# Fitting an antibody to a DUF2203 protein

The target is a bacterial DUF2203 family protein: MYPYRIFTLAQANRAVLKVATLTSRAQGRIEEVQLAYNSKDPESTVRLQDEMQSILIGWQEAILKLGGEPKGVFTVDFRSPDPNVLWCWTVDESEICHRHFTWETFKDRCSLAKSERTWPASN

The starting binder is an antibody Fv: VH: QVQLVQSGAEVKKPGASVKVSCKGSGYTIALYSMHWVRQAPGQRLEWIGEIRLDIDGAKYNQKFKGRVTLTVDISASTAYMELSSLRSEDTAVYYCARSFASSPFDIWGQGTLVTVSS VL: DVVMTQSPLSLPVTPGEPASISCRSSQSLVSIYGRRGLNWYLQKPGQSPQLLIYGVSNRVSGVPDRFSGSGSGTDFTLKISRVEAEDVGVYYCMQRLSYPRTFGQGTKVEIK

Folding the sequences together gives this model.
Amino acid sequence: MYPYRIFTLAQANRAVLKVATLTSRAQGRIEEVQLAYNSKDPESTVRLQDEMQSILIGWQEAILKLGGEPKGVFTVDFRSPDPNVLWCWTVDESEICHRHFTWETFKDRCSLAKSERTWPASN
Amino acid sequence: QVQLVQSGAEVKKPGASVKVSCKGSGYTIALYSMHWVRQAPGQRLEWIGEIRLDIDGAKYNQKFKGRVTLTVDISASTAYMELSSLRSEDTAVYYCARSFASSPFDIWGQGTLVTVSS
Amino acid sequence: DVVMTQSPLSLPVTPGEPASISCRSSQSLVSIYGRRGLNWYLQKPGQSPQLLIYGVSNRVSGVPDRFSGSGSGTDFTLKISRVEAEDVGVYYCMQRLSYPRTFGQGTKVEIK
């Protein structure tokens, strides 16, 4: 069990650089496996599912080691300094643009304010 | 054998709504997103939206915002697209297609012809 | 929205001859992580689209090697080295880098 890590928005966006790289690698591996699928071969279907599951498990473990919380396929929440708020990222987002409460789901997430999204780099 | 089977053709009057179903088999539907794409006669393919089943999240093409609703019934392995306030220009073949988190659309449904005529 | 522009829109070919289809995007389809978000589909008469090429140049399993894809960040080409009768249909490029997903107009390949 990996302990929760608290992220400011800037810290979460720095983590997103690593998360997005890990996600892009997992996407590439899954695409190769998926597109080698032979619908006429039942063993190919089982191997596809096993390999995809293995890749997803490896991705989830890598996210946990970074202190993120994997939430579905290629979606990650990060604990904010507010214990009720999660920074929300999903695949293809270049940075964190959304947040939601801990009792909400992805579909309820809200956009960040412009001042929050443009927070300057550290000095 | 992975396949997507859509509901049958529909004929509707302007102003009505249509709900097209897309049933997946041969794979774990919850791990994939379902995309909806349409093709009006003689026109290019047009992306309608995506529903991600694992996080219950949808994205819509702004062109259809307010008129389209994407839903899923995971226990029935079925995704749905509902298009409301139909117009004659909504006459098209509507396809579902699966994707794994922004992967290519590798499997498509057979298409559902929706005809909107007065 | 990313605009995808194909040429030609109609491509009559003689069986056994090569064919080439161009696709241009209004912005680069290379992500900051190096993935290239351009796919090619074939829609045969009366059928659903089928994926031929993903990530610019990668053939899907079962697609003949007479099909090849190439390109840069904004200019892409699908080539068929020797067209066969079964290759007729409409070819679409599609971008998957940004939302909404967008397709080219299609190129209708016909036997003349």
């Amino acid at each position: 069990m990996y302990p929760y890590r608290i992220f400011t928005l800037a810290q979460a966006n720095r983590a997103v650089l690593k998360v997005a790289t890990l996600t892009s690698r997992a996407q590439g591996r899954i695409e190769e496996v998926q597109l080698a699928y032979n619908s006429k071969d039942p063993e190919s279907t089982v191997r596809l599912q096993d390999e995809m599951q293995s890749i997803l498990i490896g991705w989830q473990e890598a996210i946990l080691k970074l202190g993120g919380e994997p939430k579905g396929v290629f979606t990650v929440d990060f604990r904010s300094p507010d214990p009720n708020v999660l920074w929300c990222w999903t695949v293809d987002e270049s940075e964190i643009c959304h947040r939601h409460f801990t009792w909400e789901t992805f579909k309820d997430r809200c956009s960040l304010a412009k001042s929050e999204r443009t927070w300057p780099a550290s000095n | 054998q992975v396949q997507l089977v859509q509901s049958g053709a529909e004929v509707k009057k302007p102003g009505a709504s249509v709900k097209v179903s897309c049933k997946g088999s041969g794979y774990t539907i919850a791990l994939y997103s379902m995309h909806w794409v349409r093709q009006a006669p003689g026109q290019r393919l047009e992306w309608i939206g995506e529903i991600r089943l694992d996080i219950d999240g949808a994205k819509y093409n702004q062109k259809f915002k307010g008129r389209v609703t994407l839903t899923v019934d995971i226990s029935a392995s079925t995704a749905y697209m509902e298009l409301s306030s139909l117009r004659s220009e909504d006459t098209a073949v509507y396809y579902c297609a699966r994707s794994f988190a922004s992967s290519p659309f590798d499997i498509w449904g057979q298409g559902t012809l929706v005809t909107v005529s007065s | 929205d990313v605009v995808m522009t194909q040429s030609p829109l109609s491509l009559p070919v003689t069986p056994g001859e090569p064919a080439s289809i161009s696709c241009r995007s209004s912005q680069s389809l290379v992500s900051i992580y190096g993935r290239r978000g351009l796919n090619w589909y074939l829609q045969k008469p009366g059928q659903s689209p089928q994926l031929l090429i993903y990530g610019v140049s990668n053939r899907v399993s079962g697609v003949p090697d007479r099909f090849s894809g190439s390109g840069s960040g904004t200019d892409f080409t699908l080539k068929i080295s020797r067209v066969e009768a079964e290759d007729v249909g409409v070819y679409y490029c599609m971008q998957r880098l940004s939302y909404p997903r967008t397709f080219g107009q299609g190129t209708k390949v016909e036997i003349k």

The site includes a target helix bearing Q27, E31, Q34 and L35, a hydrophobic patch around M52, L56, V73 and F74, and the charged residues D92 and K107. All structures and binding effects here are computed predictions, not laboratory measurements.

Binder residues are marked HC (heavy chain) or LC (light chain), and unmarked residues are the target's. Numbering is sequential along each chain. Each mutant is made from, and compared with, the template, meaning the best design so far.

## The helix face and the hydrophobic patch

Q: HC L31 grazes L56 and V73, while LC R35 lies against S24 and Q27 and forms a salt bridge with E31. Would I regret ordering HC L31I with LC R35N?

A: Not really; predicted binding is about the same, and the template stays. LC N35 makes no lasting contact, but LC R36 pairs with E31, which may compensate.

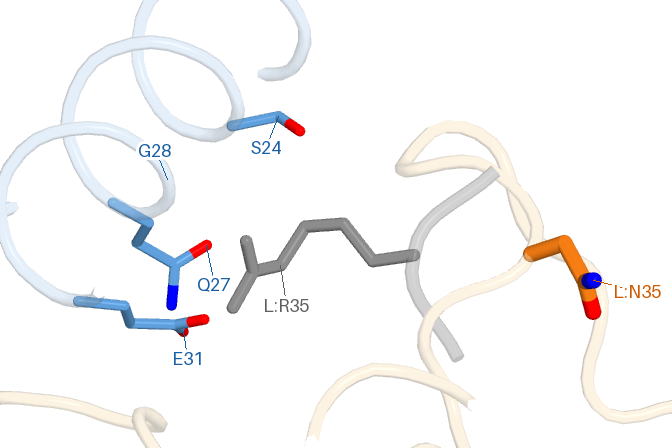
LC R35N is shown with the old side chain gray, the new one orange, and target S24, Q27, G28 and E31 blue. Each close-up shows one of several predicted models, with close polar atoms joined by dashes; the text follows the consensus of the predictions, so the two can differ.

Q: HC I55 touches T75 and F106, HC D56 pairs with K107, HC A58 has no steady partner, and LC R35 pairs with E31. Does a mutant with HC I55N, HC D56G, HC A58T and LC R35H hold on more tightly?

A: Seemingly not; its modelled grip is similar, so the template stands. Both salt bridges go, perhaps offset by hydrogen bonds from LC H35 to S24 and Q27.

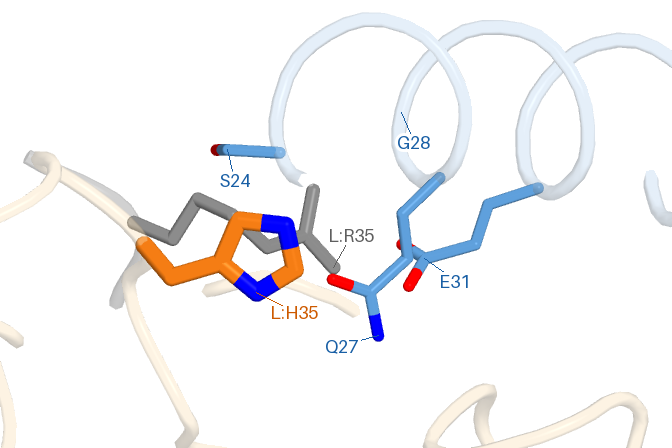
LC R35H is shown beside target S24, Q27, G28 and E31.

Q: HC A101 touches F74 and hydrogen-bonds to Q27 through its backbone, and LC Y99 brushes D92. Is HC A101L with LC Y99L favourable or unfavourable?

A: Strongly unfavourable in the prediction, so neither is kept. HC L101 reaches V73 but loses the Q27 bond, and LC S61 lets go of L35 and A36. Leucine may be bulky enough here to shift the binder.

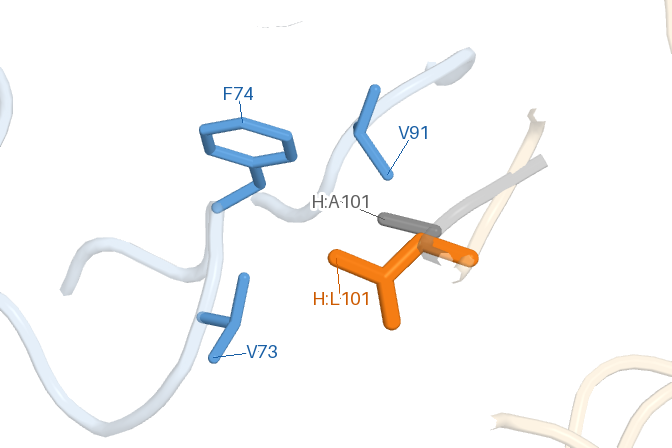
HC A101L is shown near target V73, F74 and V91.

Q: LC I32 has no steady contact, and LC Y33 rests on A20, T21 and S24. Do LC I32R and LC Y33F make a weaker binder?

A: No, a stronger one by prediction, and it becomes the template. LC R32 hydrogen-bonds to the S94 backbone, while LC F33 keeps the ring's contacts. Either the added bond or the less polar ring could be responsible.

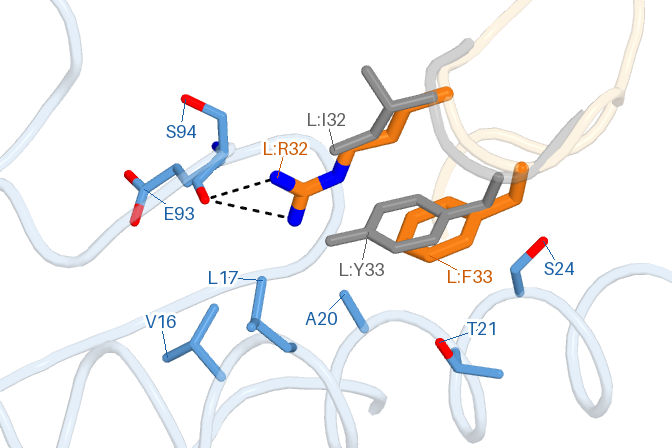
LC Y33F and LC I32R are shown with target residues including A20, T21, S24 and S94.

Q: HC I55 touches F106, and HC F100 nestles among I30, M52, V73 and F74. Do HC I55F and HC F100V hurt or help?

A: They hurt predicted binding and are dropped. HC F55 adds T75, but HC V100 retains only I30. Valine is probably too short to span the patch.

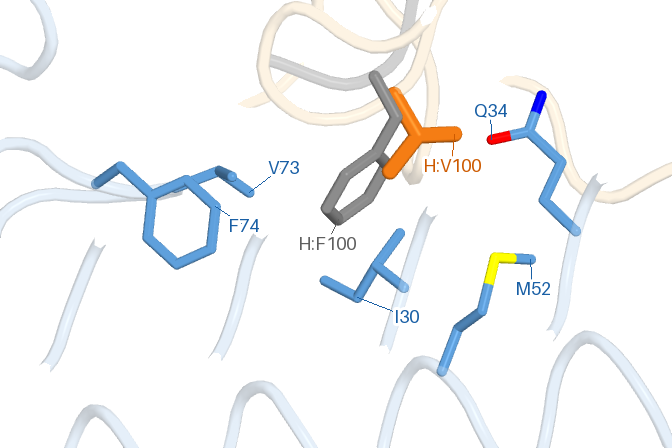
HC F100V is shown among target I30, Q34, M52, V73 and F74.

Q: HC A101 touches F74, LC F33 covers A20, T21 and S24, LC Y54 meets L35, and LC Y99 grazes D92. Would I regret ordering HC A101L, LC F33L, LC Y54N and LC Y99H together?

A: Probably; computed binding gets worse, and the template stays. LC L33 keeps only S24, LC N54 hardly reaches the helix, and HC P104 loses E31 and L35. Thinner helix packing is a plausible cause, as is crowding by HC L101.

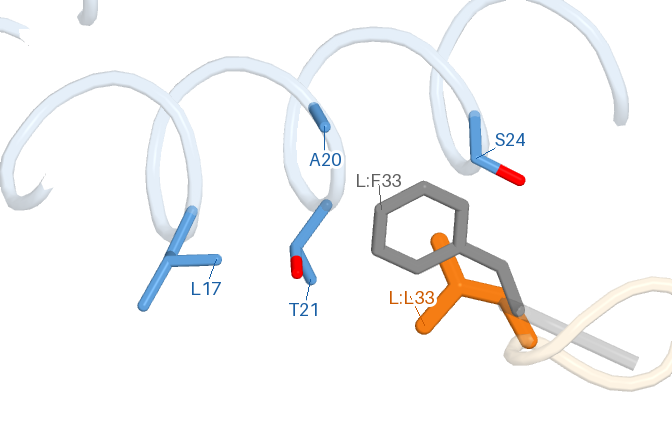
LC F33L is shown beside target L17, A20, T21 and S24.

## The charged residues and the patch's rim

Q: HC D56 pairs with K107, and LC Y99 skims D92. Does the mutant with HC D56E and LC Y99R hold on more tightly?

A: Seemingly not; its predicted grip stays similar, and neither edit is kept. HC E56 preserves its salt bridge and LC R99 adds one to D92. The cost of stripping water from the charges may cancel their attraction.

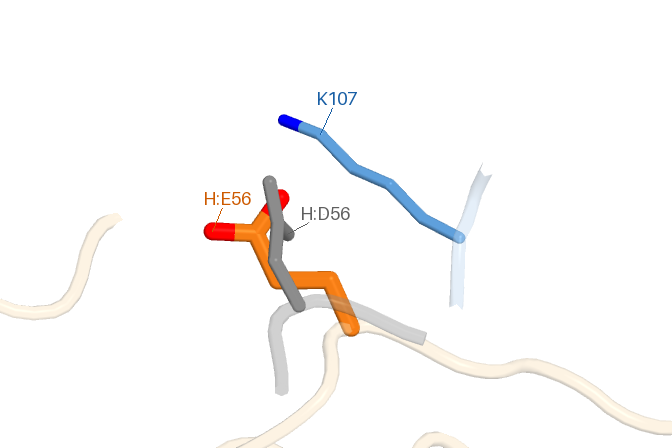
HC D56E is shown with target K107.

Q: HC L31 only brushes L56 and V73, HC I55 touches F106, and HC S102 hydrogen-bonds to D92. Are HC L31W, HC I55N and HC S102G together favourable or unfavourable?

A: Favourable, the model predicts, and this is the new template. HC W31 spreads across Q49, M52, Q53, L56 and V73, and HC Y32 gains a hydrogen bond to Q34. The serine's bond to D92 and the K107 salt bridge disappear. Tryptophan's broad ring likely outweighs those losses, though it is not tested alone.

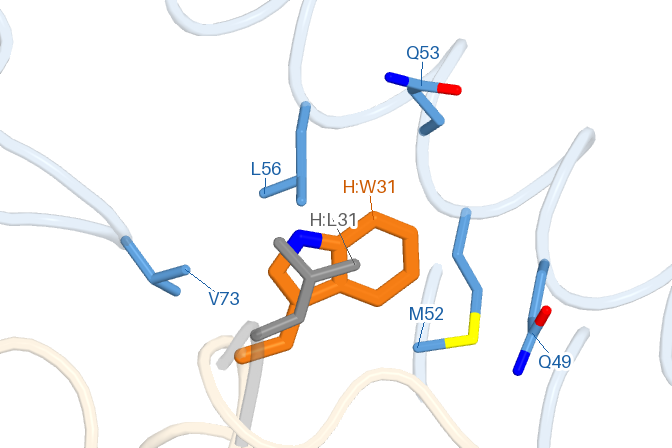
HC L31W is shown against target Q49, M52, Q53, L56 and V73.

## Around target E31, Q34 and L35

Q: HC S103 lies against E31, and LC V56 has no regular partner. Do HC S103T and LC V56A make a weaker binder?

A: No, predicted binding is essentially unchanged, and the template stays. HC T103 touches E31 as serine does, and LC A56 remains out of contact.

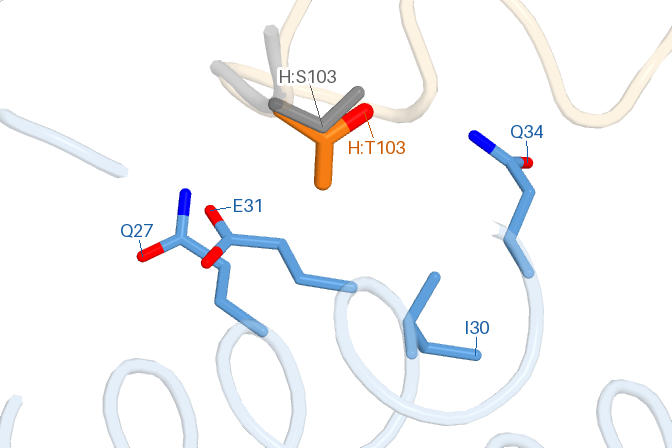
HC S103T is shown near target Q27, I30, E31 and Q34.

Q: HC S103 touches E31, and HC P104 touches E31 and L35. Does HC S103T with HC P104A hurt or help?

A: Neither, in the model, so the pair is set aside. HC A104 trades proline's packing for a backbone hydrogen bond to E31. Replacing proline frees a backbone NH, and the exchange appears roughly even.

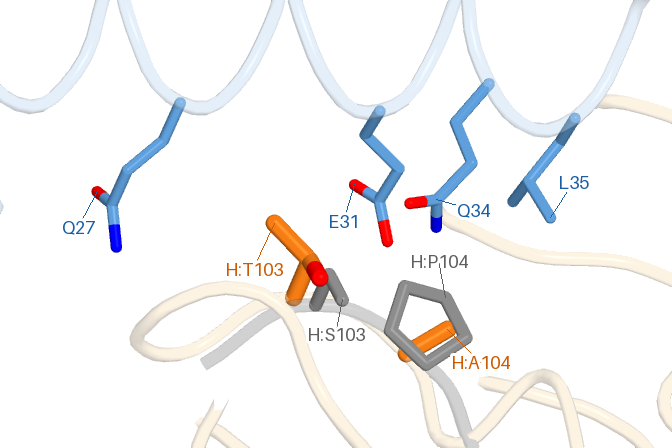
HC P104A and HC S103T are shown beside target Q27, E31, Q34 and L35.

Q: HC D54 hydrogen-bonds to the V73 backbone, LC R32 now only grazes L17 and S94, LC Y54 touches L35, and LC R96 pairs with E31. Would I regret ordering HC D54N, LC R32L, LC Y54F and LC R96I together?

A: Probably; binding is expected to worsen, so none is kept. LC F54 still meets L35, but the hydrogen bond and salt bridge vanish. Either polar loss could contribute.

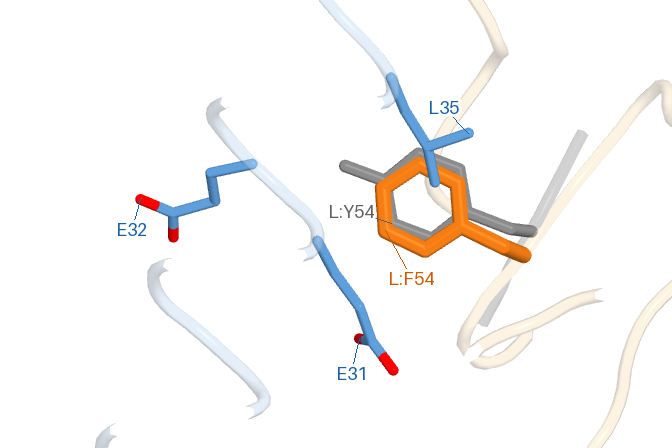
LC Y54F is shown near target E31, E32 and L35.

Q: HC P104 sits against E31 and L35, and LC R35 bonds to Q27 and E31. Does the mutant with HC P104F and LC R35S hold on more tightly?

A: Seemingly not; its predicted grip loosens greatly, and the template stands. LC S35 loses contact. HC F104 adds Q34, but HC D106 and LC L51 come away from L35. Since earlier mutants tolerate replacing LC R35, crowding by the new ring is the likelier cause.

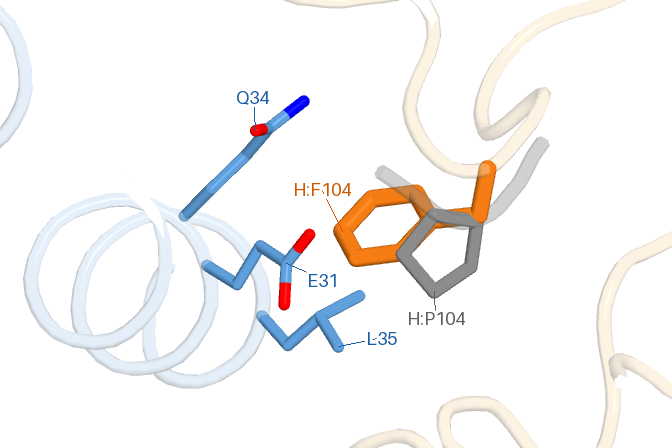
HC P104F is shown with target E31, Q34 and L35.

Q: HC Y32 touches and hydrogen-bonds to Q34, while LC R35 engages Q27 and E31. Is HC Y32K with LC R35H favourable or unfavourable?

A: Very unfavourable by prediction, and both are dropped. The model cannot place this mutant reliably, so its contacts are unknown. LC R35H is tolerated in an earlier mutant, which tentatively points to the lysine.

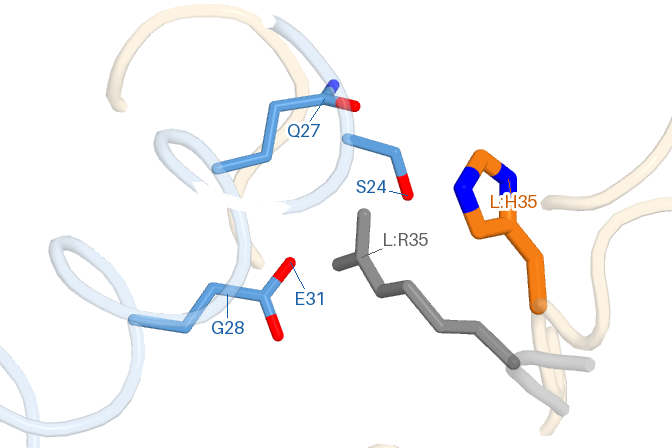
LC R35H is laid onto the earlier design's pose beside target S24, Q27, G28 and E31.

Q: HC A101 contacts Q27 and F74, HC S103 touches E31, and neither HC F105 nor LC S98 steadily meets the target. Do HC A101V, HC S103T, HC F105I and LC S98A make a weaker binder?

A: No, a stronger one in the model, and all four enter the template. HC V101 touches V73 and F74, HC T103 adds I30, and HC G102 takes over the backbone bond to Q27. Valine may fill a space that leucine overfills, although the other edits could contribute.

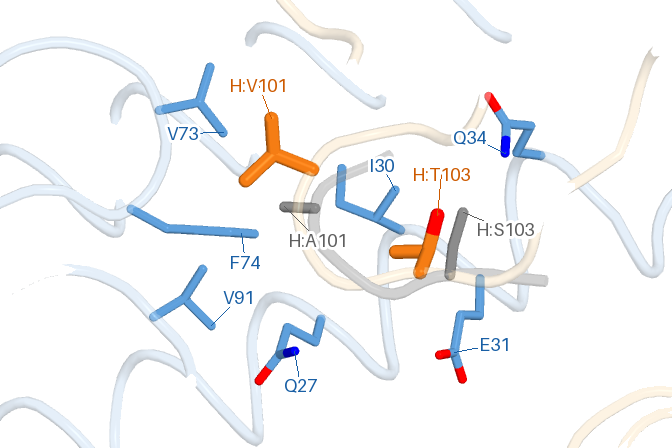
HC A101V and HC S103T are shown with target residues including Q27, I30, E31, V73 and F74.

Q: HC L53 has no steady contact, and LC Y54 lies against E31 and L35. Do HC L53A and LC Y54M hurt or help?

A: They help predicted binding and join the template. LC M54 touches E31, Q34 and L35, LC N58 reaches L35, and HC T103 replaces HC Y32 in hydrogen-bonding to Q34. Flexible methionine may fit the helix better, though HC L53A could act indirectly.

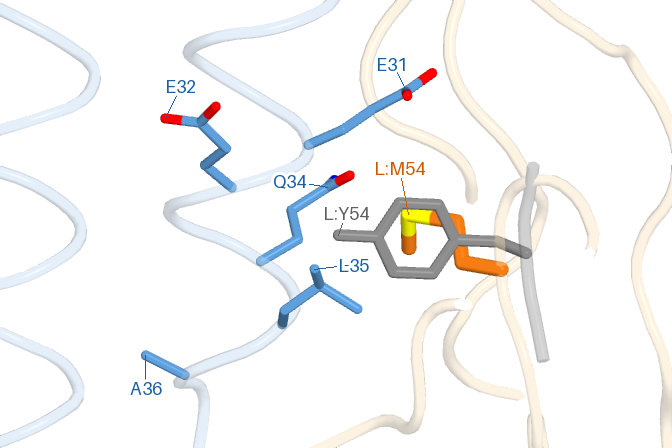
LC Y54M is shown beside target E31, E32, Q34, L35 and A36.

## Target Q49 and its surroundings

Q: HC W31 spans the patch from Q49 to V73, HC D56 touches K107, HC V101 touches V73, and LC F33 covers A20, T21 and S24. Would I regret ordering HC W31L, HC D56G, HC V101A and LC F33Y together?

A: Probably; predicted binding gets much worse, and the template stays. HC L31 keeps only Q53, HC G56 and HC A101 make just glancing contacts, and LC Y33 packs as before. Lost hydrophobic coverage is the likely reason.

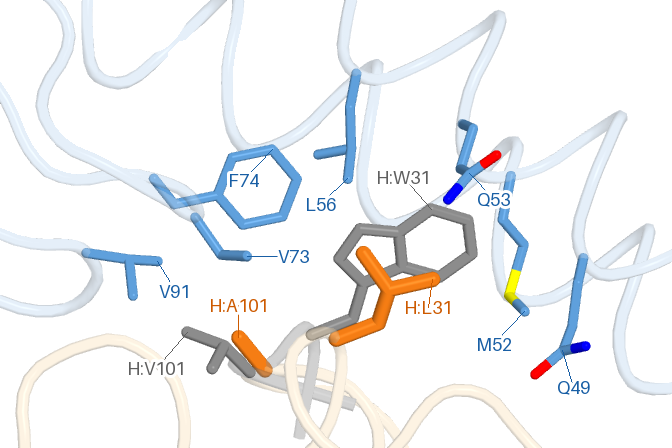
HC W31L and HC V101A are shown with target residues including Q49, M52, Q53, L56, V73 and F74.

Q: HC T28 skims Q49, and LC R35 touches Q27 and pairs with E31. Does the mutant with HC T28I and LC R35K hold on more tightly?

A: Seemingly not; its computed grip is similar, so neither edit is kept. HC I28 settles against Q49, perhaps balancing the salt bridge that LC K35 fails to make.

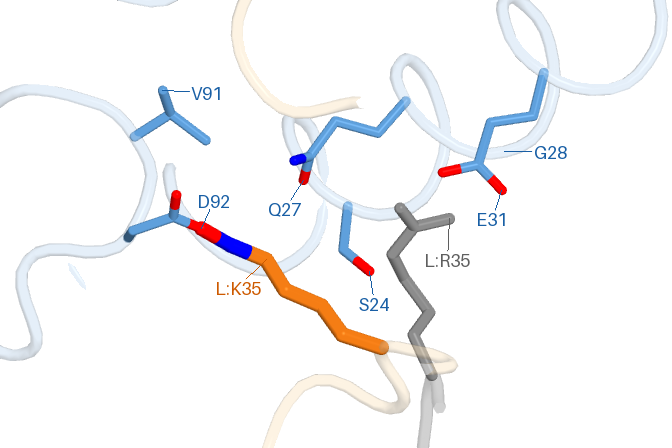
LC R35K is shown with target residues including S24, Q27, G28 and E31.

## The whole interface

The best design is the template that results from HC L53A and LC Y54M, and it is predicted to bind far better than the start. Its HC edits are L31W, L53A, I55N, A101V, S102G, S103T and F105I. Its LC edits are I32R, Y33F, Y54M and S98A.

Its sequence is: VH: QVQLVQSGAEVKKPGASVKVSCKGSGYTIAWYSMHWVRQAPGQRLEWIGEIRADNDGAKYNQKFKGRVTLTVDISASTAYMELSSLRSEDTAVYYCARSFVGTPIDIWGQGTLVTVSS VL: DVVMTQSPLSLPVTPGEPASISCRSSQSLVSRFGRRGLNWYLQKPGQSPQLLIMGVSNRVSGVPDRFSGSGSGTDFTLKISRVEAEDVGVYYCMQRLAYPRTFGQGTKVEIK

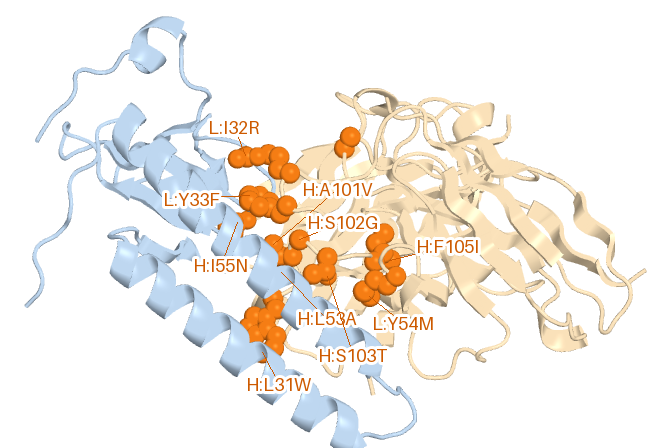
The final complex is shown with the target pale blue, the binder pale orange, and side chains that differ from the start as orange spheres.

Because the edits come in groups, preferences at single positions are inferences. The predictions favour covering the hydrophobic patch with large aromatics at HC 31 and HC 100, with a compact valine at HC 101. Along the helix they favour an aromatic ring at LC 33, methionine at LC 54, and small residues at HC 102 to HC 104. The best design also preserves hydrogen bonds from HC R52 and HC D54 to the V73 backbone.

Salt bridges appear more negotiable: mutants can lose those from LC R35 or HC D56, or add one to D92, with little predicted change. The edits to avoid, as the predictions have it, are shrinking the patch-covering aromatics, or placing leucine at HC 101, phenylalanine at HC 104 or, less certainly, lysine at HC 32.